# Shaping a minibinder against a DUF4174 protein

Our target is a DUF4174 domain-containing protein from Cyclobacteriaceae, possibly one domain of a longer chain. Its site spans strand, helix and loop surfaces, mixing nonpolar side chains with charged ones.

The target's sequence: MPYFMLIFVLFAFWPKEKPKTLEDFRWKNRLLLYFGQEIEKGWNIEDNLAEEINERKLVYLVFTDSLISNQELDFSKEYIISLQKKYAMGAKGPCWVLIGLDGGVKMRKEDVLGWDLVFKTIDAMPMRQSEIRRRGKL

The starting minibinder, 68 residues long: EEEDEFTEEEKKQFAKINDLAFNKGDFEEAKKLAREYGLEDHVRFLESMQALVKGDENGSFDFFPYAQ

This is the structural model for those sequences.
């Protein structure tokens, strides 16, 4: 067996726990759920934007024909449908939902995505303020 | 763990305040409770969210999933 094949087998056995529900993110990540068809303008994520997203522990879930995320997920089709029913509520245009670390919705808008508003809202959150202070950023 | 070390009690306090505000729409009770816990950052956050809702002239902002 080539050494390369053994390395792949070891990685295949490495235990990984992919999130199965939004509850798996509670107290770990903030969530941004997006429902709509206009993904290219708001979702062209360059390195600077990606760094701002990651600094805030933000996981995004983009619900179009498929589910796009900056996190590997193990969501069932039934669960994905339930999320669309619960959070999009049949909205005809773009709709996004911001969920805090406690798993509760903090903002829902039927509008195009506005990253400035998302980041401003997160940065006002008390746990985000605590994260900033702990990192020594005055 | 050193960073983001919120105790279970702190997590319960945060969740209780946020439930009052964002699930029940009772921002005044949520702020009162936050003040009682000494969580001034939380009071300011709730005030900023109230201002956003008050400034929403089209009524497009809500606190789904508990709207209606």
């Amino acid at each position: 067996m080539p050494y390369f094949m053994l390395i792949f087998v070891l990685f295949a056995f490495w235990p990984k726990e992919k999130p199965k529900t939004l509850e798996d993110f509670r107290w770990k990540n903030r969530l941004l759920l997006y429902f709509g068809q206009e993904i290219e303008k708001g979702w062209n994520i360059e390195d600077n934007l990606a760094e701002e997203i990651n600094e805030r522990k933000l996981v995004y879930l983009v619900f179009t024909d498929s589910l796009i995320s900056n996190q590997e997920l193990d969501f069932s089709k039934e669960y994905i449908i339930s999320l669309q029913k619960k959070y999009a509520m049949g909205a005809k245009g773009p709709c996004w939902v911001l969920i805090g670390l406690d798993g509760g919705v903090k903002m829902r808008k039927e509008d195009v995505l506005g990253w400035d508003l998302v980041f401003k809202t997160i940065d006002a959150m008390p746990m985000r303020q605590s994260e900033i202070r702990r990192r020594g950023k005055l | 763990e050193e960073e983001d070390e919120f105790t279970e009690e702190e997590k319960k306090q945060f969740a209780k305040i946020n439930d009052l505000a964002f699930n029940k729409g009772d921002f005044e009770e949520a702020k009162k409770l936050a003040r009682e816990y000494g969580l001034e950052d939380h009071v300011r956050f709730l005030e900023s969210m109230q201002a956003l809702v008050k400034g929403d002239e089209n009524g497009s902002f809500d606190f789904f999933p508990y709207a209606q």

Every structure and outcome here comes from computation, and none from experiment. Each variant is made from, and compared with, the best design so far, which we call the parent.

## The binder's helices and flanking loops

What does p.Asp4Glu + p.Phe14Ile + p.Asn18Ser + p.Phe61Leu do to binding? It is predicted to impair it. In the binder's N-terminal loop, Glu4 loses the salt bridge that Asp4 makes with target Lys57, although neighbouring Glu5 takes it up. In helix 1, Ile14 leaves target Pro126, keeps Met127 and reaches Trp27 and Asp102, while Ser18 hydrogen-bonds to target Asp102 and Lys106. In the C-terminal loop, Leu61 rests against target Met107 and Lys109, as phenylalanine does. We cannot assign the loss to any one mutation, and the parent stays.

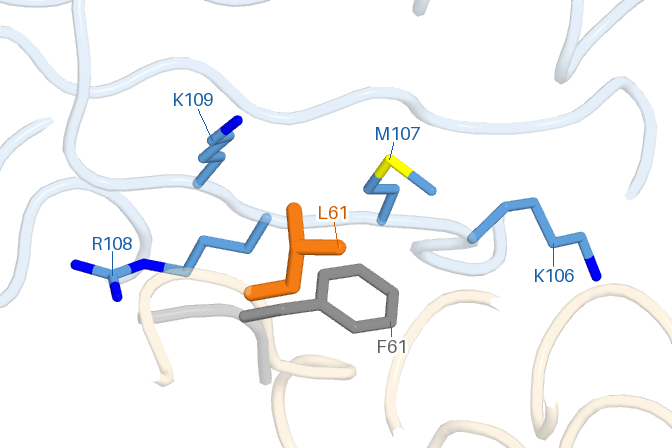
The p.Phe61Leu mutation, with the old side chain gray, the new one orange, and target Lys106, Met107, Arg108 and Lys109 blue. Each close-up shows one of several predicted models, with close polar atoms joined by dashes; some don't hold up in repeat predictions, and the text doesn't count them.

In which direction does p.Phe22Tyr move affinity? Sharply downward, the prediction says. The parent's Phe22, in helix 1, lies against target Lys106, whose long hydrocarbon stem can support an aromatic ring. Tyrosine adds only a hydroxyl, yet the binder can no longer be placed reliably. Perhaps that polar group finds no room or partner, but we have no trustworthy contacts to check.

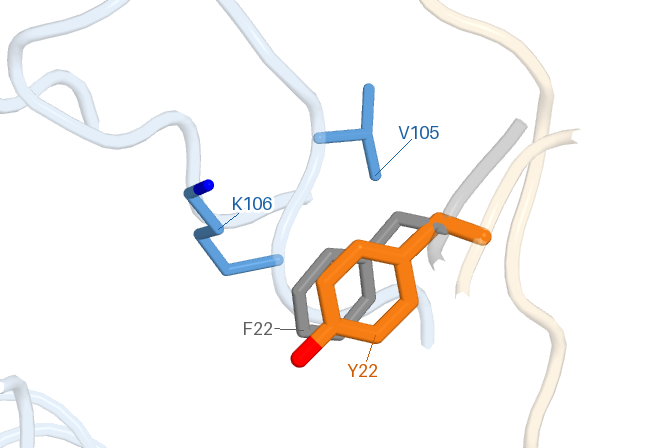
The p.Phe22Tyr mutation beside target Val105 and Lys106.

How does binding shift, if at all, with p.His42Phe? Predicted binding falls a long way. His42, in the binder's helix 3, sits against target Pro126, and the variant has no dependable bound arrangement. Phenylalanine is larger and lacks histidine's ring nitrogens, so size or polarity may matter here.

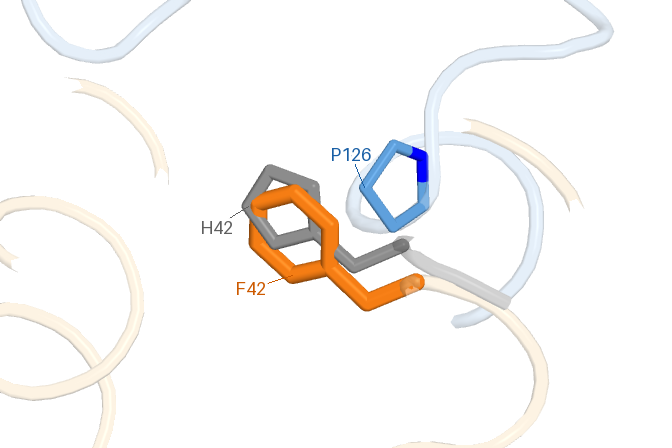
The p.His42Phe mutation beside target Pro126.

## The binder's terminal loops

Can you explain what p.Asp4His + p.Phe22Ile + p.Phe61Glu + p.Phe63Tyr does to binding? It severely impairs it in the model. The mutations remove the acid that pairs with target Lys57, alter the binder rings lying against target Lys106, and put a charge where Phe61 meets target Met107 and Lys109. Any of these could hurt, and the variant's placement is too uncertain to tell them apart.

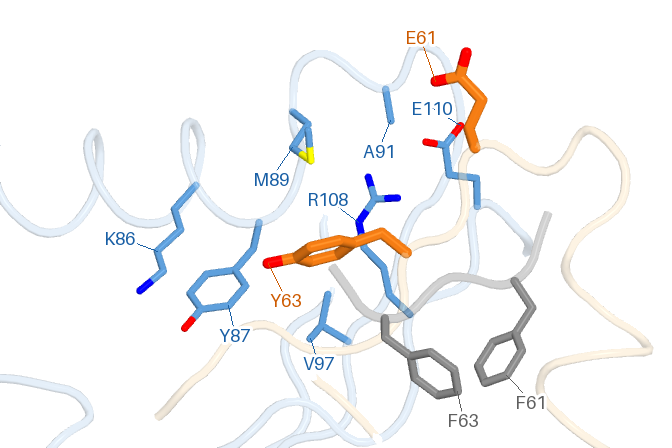
The p.Phe61Glu + p.Phe63Tyr mutations, with the variant laid onto the parent's pose, near target Lys86, Tyr87, Met89, Arg108 and Glu110.

Which way would you expect affinity to go with p.Phe64Gly? Neither way; computed affinity is about the same. The binder's Phe64 touches target Lys86, Tyr87, Met89 and Arg108, whereas glycine, having no side chain, makes no lasting contact. We can infer that this ring contributes less than its surroundings suggest. With no gain, we keep the parent.

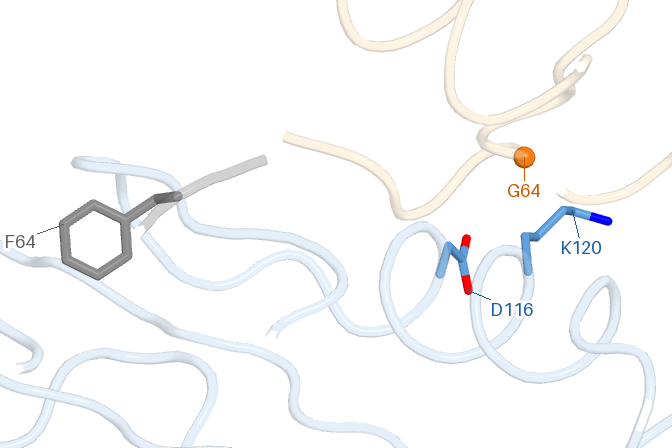
The p.Phe64Gly mutation, with the old binder laid onto the new pose and target Asp116 and Lys120 drawn.

Does binding shift with p.Asp4Ser + p.Phe14Leu + p.Phe63Trp + p.Phe64Tyr? It is predicted to shift far downward. Serine cannot reproduce the salt bridge to target Lys57, leucine replaces the ring against target Pro126 and Met127, and binder positions 63 and 64 grow bulkier. No convincing complex emerges, so the contacts cannot identify the cause.

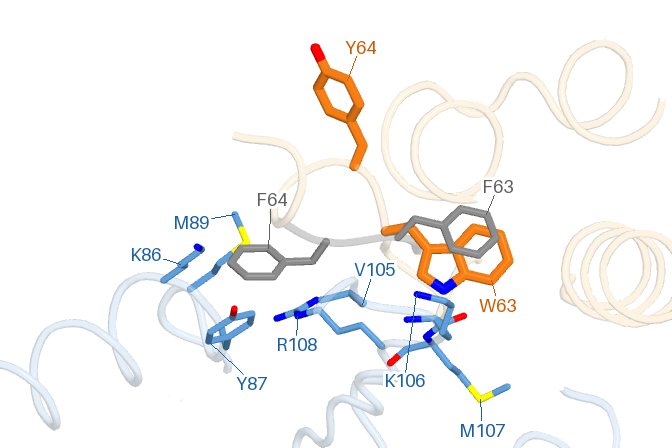
The p.Phe63Trp + p.Phe64Tyr mutations, with the variant laid onto the parent's pose, near target Tyr87, Met89, Lys106 and Arg108.

## Binder helix 3 and its surroundings

What effect does p.Asp41Trp have on binding? It weakens modelled binding. Asp41, in helix 3, touches target Pro126 and forms a salt bridge with Arg133. Tryptophan spreads over target Pro126, Gln129 and Arg133 but offers no charge, and elsewhere binder Phe64 slips away from target Met89 and Arg108. The charge pair appears to be worth more than the added bulk.

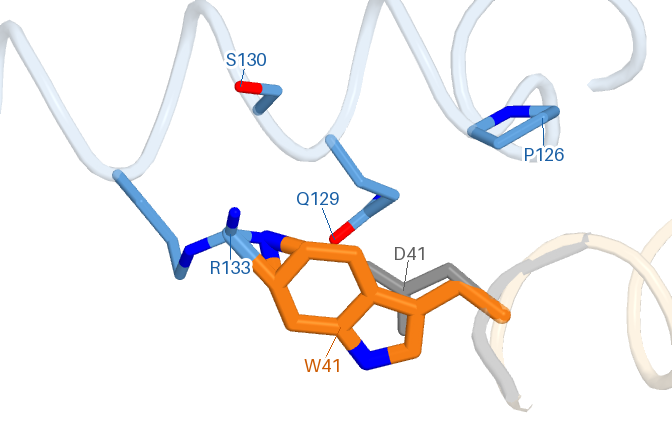
The p.Asp41Trp mutation among target Pro126, Gln129, Ser130 and Arg133.

Where does affinity go with p.Phe22Val + p.Ser48Thr + p.Met49Val + p.Phe61Tyr? It is expected to drop steeply. Valine shortens both the side chain resting on target Lys106 and the flexible methionine reaching target Met107 and Thr121. Threonine adds a methyl near target Ala124, and tyrosine a hydroxyl near Met107 and Lys109. Valine and threonine branch close to the backbone, which can also strain helices, but without a reliable complex that remains conjecture.

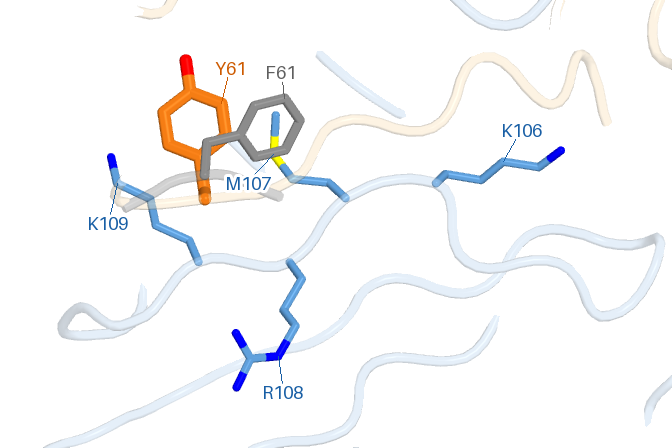
The p.Phe61Tyr mutation beside target Lys106, Met107, Arg108 and Lys109.

Can you tell how binding shifts with p.Glu3Asp + p.Phe6Ile + p.Phe45Trp + p.Asp62Gln? It shifts strongly downward in the prediction. In the parent, Glu3 only grazes target Arg134, Phe6 meets target Met127 and Ser130, and Phe45 nestles among target Lys106, Ala124, Met125 and Pro126. Binder Asp62 holds target Arg108 through a backbone hydrogen bond and a salt bridge. Crowding at 45 and lost charge at 62 are plausible causes, though neither is isolated and the variant's position is unresolved.

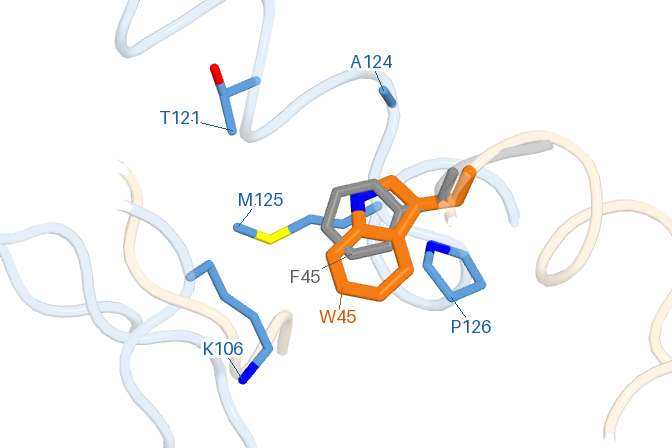
The p.Phe45Trp mutation, with the variant laid onto the parent's pose, among target Lys106, Thr121, Ala124, Met125 and Pro126.

What does p.Phe45Tyr do to binding? It impairs predicted binding. The ring keeps target Ala124, Met125 and Pro126 but loses Lys106. Along helix 3, binder Asp41, Met49 and Leu52 lose their packing against target Pro126, Thr121 and Leu117, respectively. New salt bridges from binder Glu5 to target Lys57 and Arg135 do not compensate. This suggests a snug pocket where even an added hydroxyl disturbs the seating of the helix.

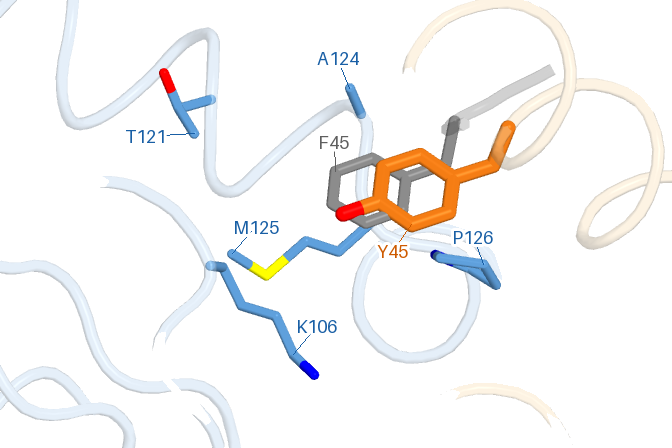
The p.Phe45Tyr mutation among target Lys106, Thr121, Ala124, Met125 and Pro126.

## The target's strand and neighbouring helix

In which direction does p.Phe61Ile shift affinity? Upward, by prediction, and this variant becomes the parent. Where the loop's phenylalanine touches target Met107 and Lys109, isoleucine here touches just Lys109. Binder Glu5 gains a salt bridge to target Arg134 while approaching the like-charged Glu131, and binder Phe64 leaves target Tyr87 and Arg108. A compact, branched side chain may suit a loop running alongside a strand, but the contacts do not clearly explain the gain.

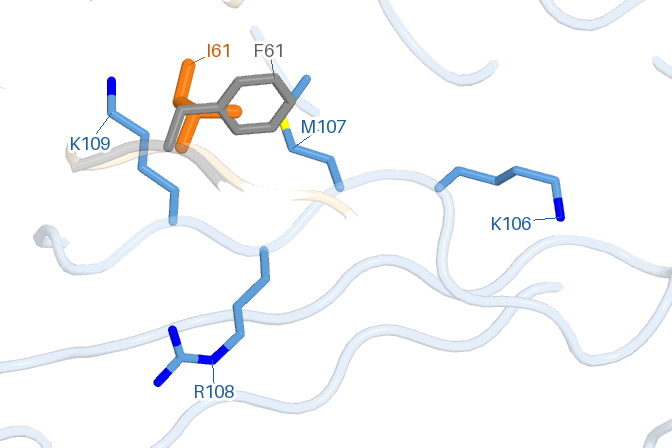
The p.Phe61Ile mutation beside target Lys106, Met107, Arg108 and Lys109.

How, if at all, does binding change with p.Ser48Phe? Modelled binding rises. Small, polar Ser48 in helix 3 hardly reaches target Ala124, whereas phenylalanine lies across Lys120, Thr121 and Ala124 of the target helix. Binder Asn18 loses its packing against target Lys106, but covering the helix's methyl groups and lysine stem probably outweighs that. We carry Phe48 forward alongside Ile61.

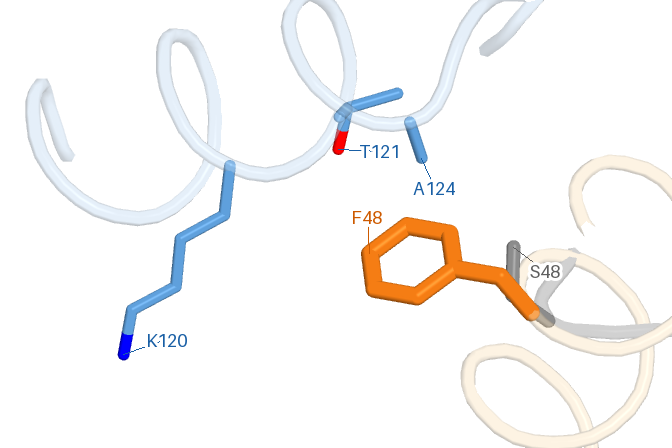
The p.Ser48Phe mutation beside target Lys120, Thr121 and Ala124.

## Charged side chains around the interface

What happens to binding with p.Glu5Lys? It is predicted to stay about the same. In the N-terminal loop, Glu5 pairs with target Arg134 but also sits near the negative Glu131. Lysine still touches Arg134 while shedding both the salt bridge and that repulsion, so the effects may cancel. Binder Phe64 also settles against target Lys86, Tyr87 and Met89, with no net benefit. The parent keeps Glu5.

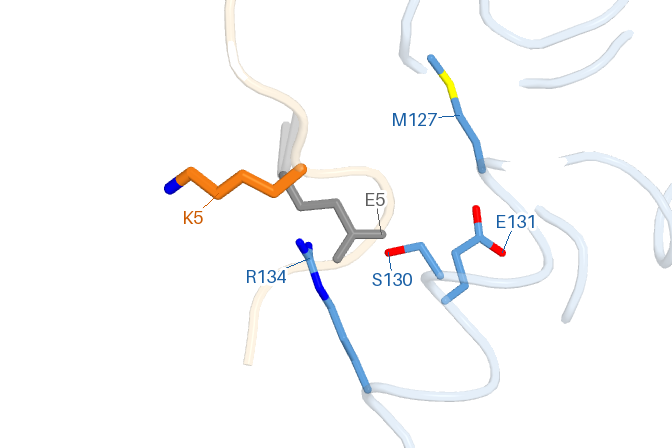
The p.Glu5Lys mutation near target Met127, Ser130, Glu131 and Arg134.

Which way does p.Lys16Glu + p.Phe48Ser + p.Ile61Leu + p.Asp62Pro send affinity? Far downward, according to the model. Binder position 16 has no lasting target contact in either form. Ser48 gives up the patch on the target helix, and Leu61 leaves target Met107 and Lys109, merely brushing Arg108. Pro62, with neither a backbone amide hydrogen nor a charge, loses the hydrogen bond and salt bridge to Arg108. Binder Ser60 and Phe63 lose their holds too, suggesting that the loop peels away, though we cannot apportion the damage.

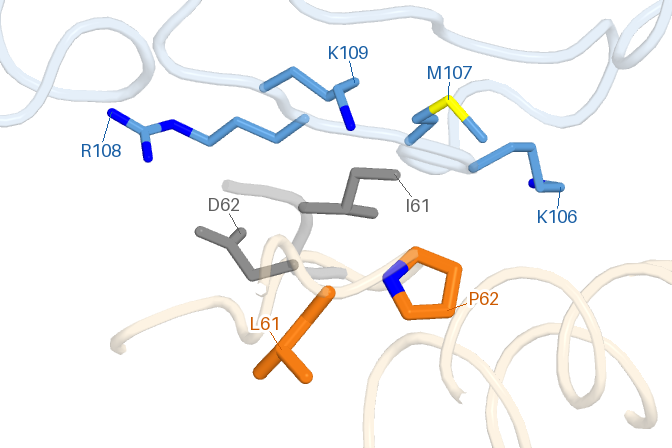
The p.Ile61Leu + p.Asp62Pro mutations beside target Lys106, Met107, Arg108 and Lys109.

Would binding shift with p.Asn18Lys + p.Asp41Lys + p.Ile61Leu + p.Pro65Ala? Computed binding drops greatly. The parent's Asn18 hydrogen-bonds to target Asp102, and its Asp41 pairs with target Arg133, which a lysine would be expected to repel. The loop mutations reshape the side chain against target Met107 and Lys109 and remove a proline that skims Arg108. With no credible placement for the variant, charge reversal is only one candidate explanation.

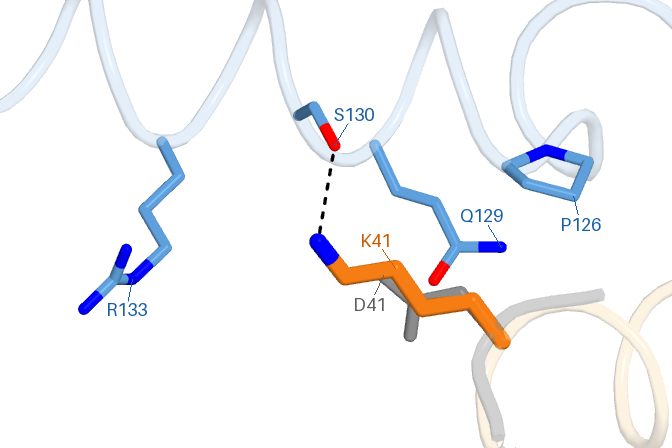
The p.Asp41Lys mutation among target Pro126, Gln129, Ser130 and Arg133.

## The surface around target Trp27

What does p.Glu2Asp + p.Phe6Leu + p.Lys11Arg + p.Ala15Ile do to binding? It is predicted to enhance it, and the whole set is kept. Binder Leu6 retains target Met127 and trades Ser130 for Trp27. In helix 1, Arg11 lies against that tryptophan as lysine does, and Ile15 reaches it where alanine makes no steady contact. Asp2 gives up a faint touch on target Lys28 and Lys57. Elsewhere, binder Asn18 regains target Lys106, while binder Ser60 loses its backbone hydrogen bond to target Glu110. Enclosing the broad tryptophan ring is a reasonable explanation, but the credit belongs to the group.

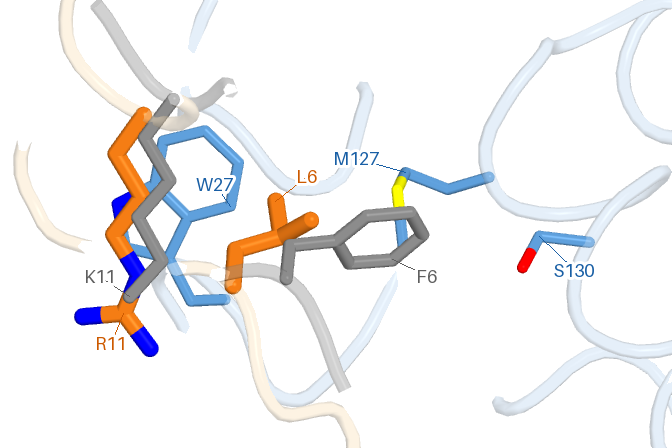
The p.Phe6Leu + p.Lys11Arg mutations near target Trp27, Met127 and Ser130.

## The whole interface

The best design carries p.Glu2Asp + p.Phe6Leu + p.Lys11Arg + p.Ala15Ile + p.Ser48Phe + p.Phe61Ile. It is predicted to bind far better than the starting design, and its interface is modelled with confidence.

Its sequence: EDEDELTEEERKQFIKINDLAFNKGDFEEAKKLAREYGLEDHVRFLEFMQALVKGDENGSIDFFPYAQ

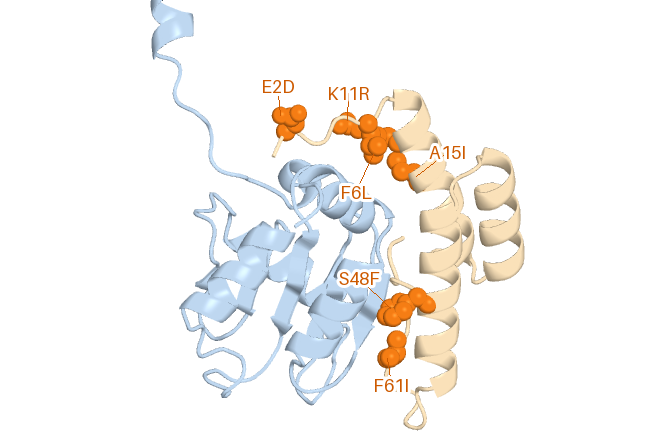
The whole final complex, with the target pale blue, the binder pale orange, and side chains that differ from the start as orange spheres.

So what does this target want from a binder? Along helix 3, the predictions favour phenylalanine at 45 beside target Met125 and Pro126, phenylalanine at 48 across target Lys120, Thr121 and Ala124, histidine at 42, and an acid at 41 facing target Arg133. Nonpolar Met49 and Leu52 extend that face, though neither is tested alone.

Along the target strand, they favour isoleucine at binder position 61 and phenylalanine at 22. They also support keeping Asp62 against target Arg108, Phe63 against target Lys106, Asn18 against target Asp102 and Phe14 against target Pro126 and Met127, although that evidence comes from combined mutations. The same caution applies to surrounding target Trp27 with binder Leu6, Arg11 and Ile15.

Binder positions 5 and 64 appear tolerant of the substitutions tried. The predictions argue against adding a hydroxyl to the rings at 22 or 45, replacing His42 with phenylalanine, or trading the charge at 41 for bulk. Overall, they favour covering open nonpolar surface while preserving the close fits and the charge pairs with target Arg108 and Arg133.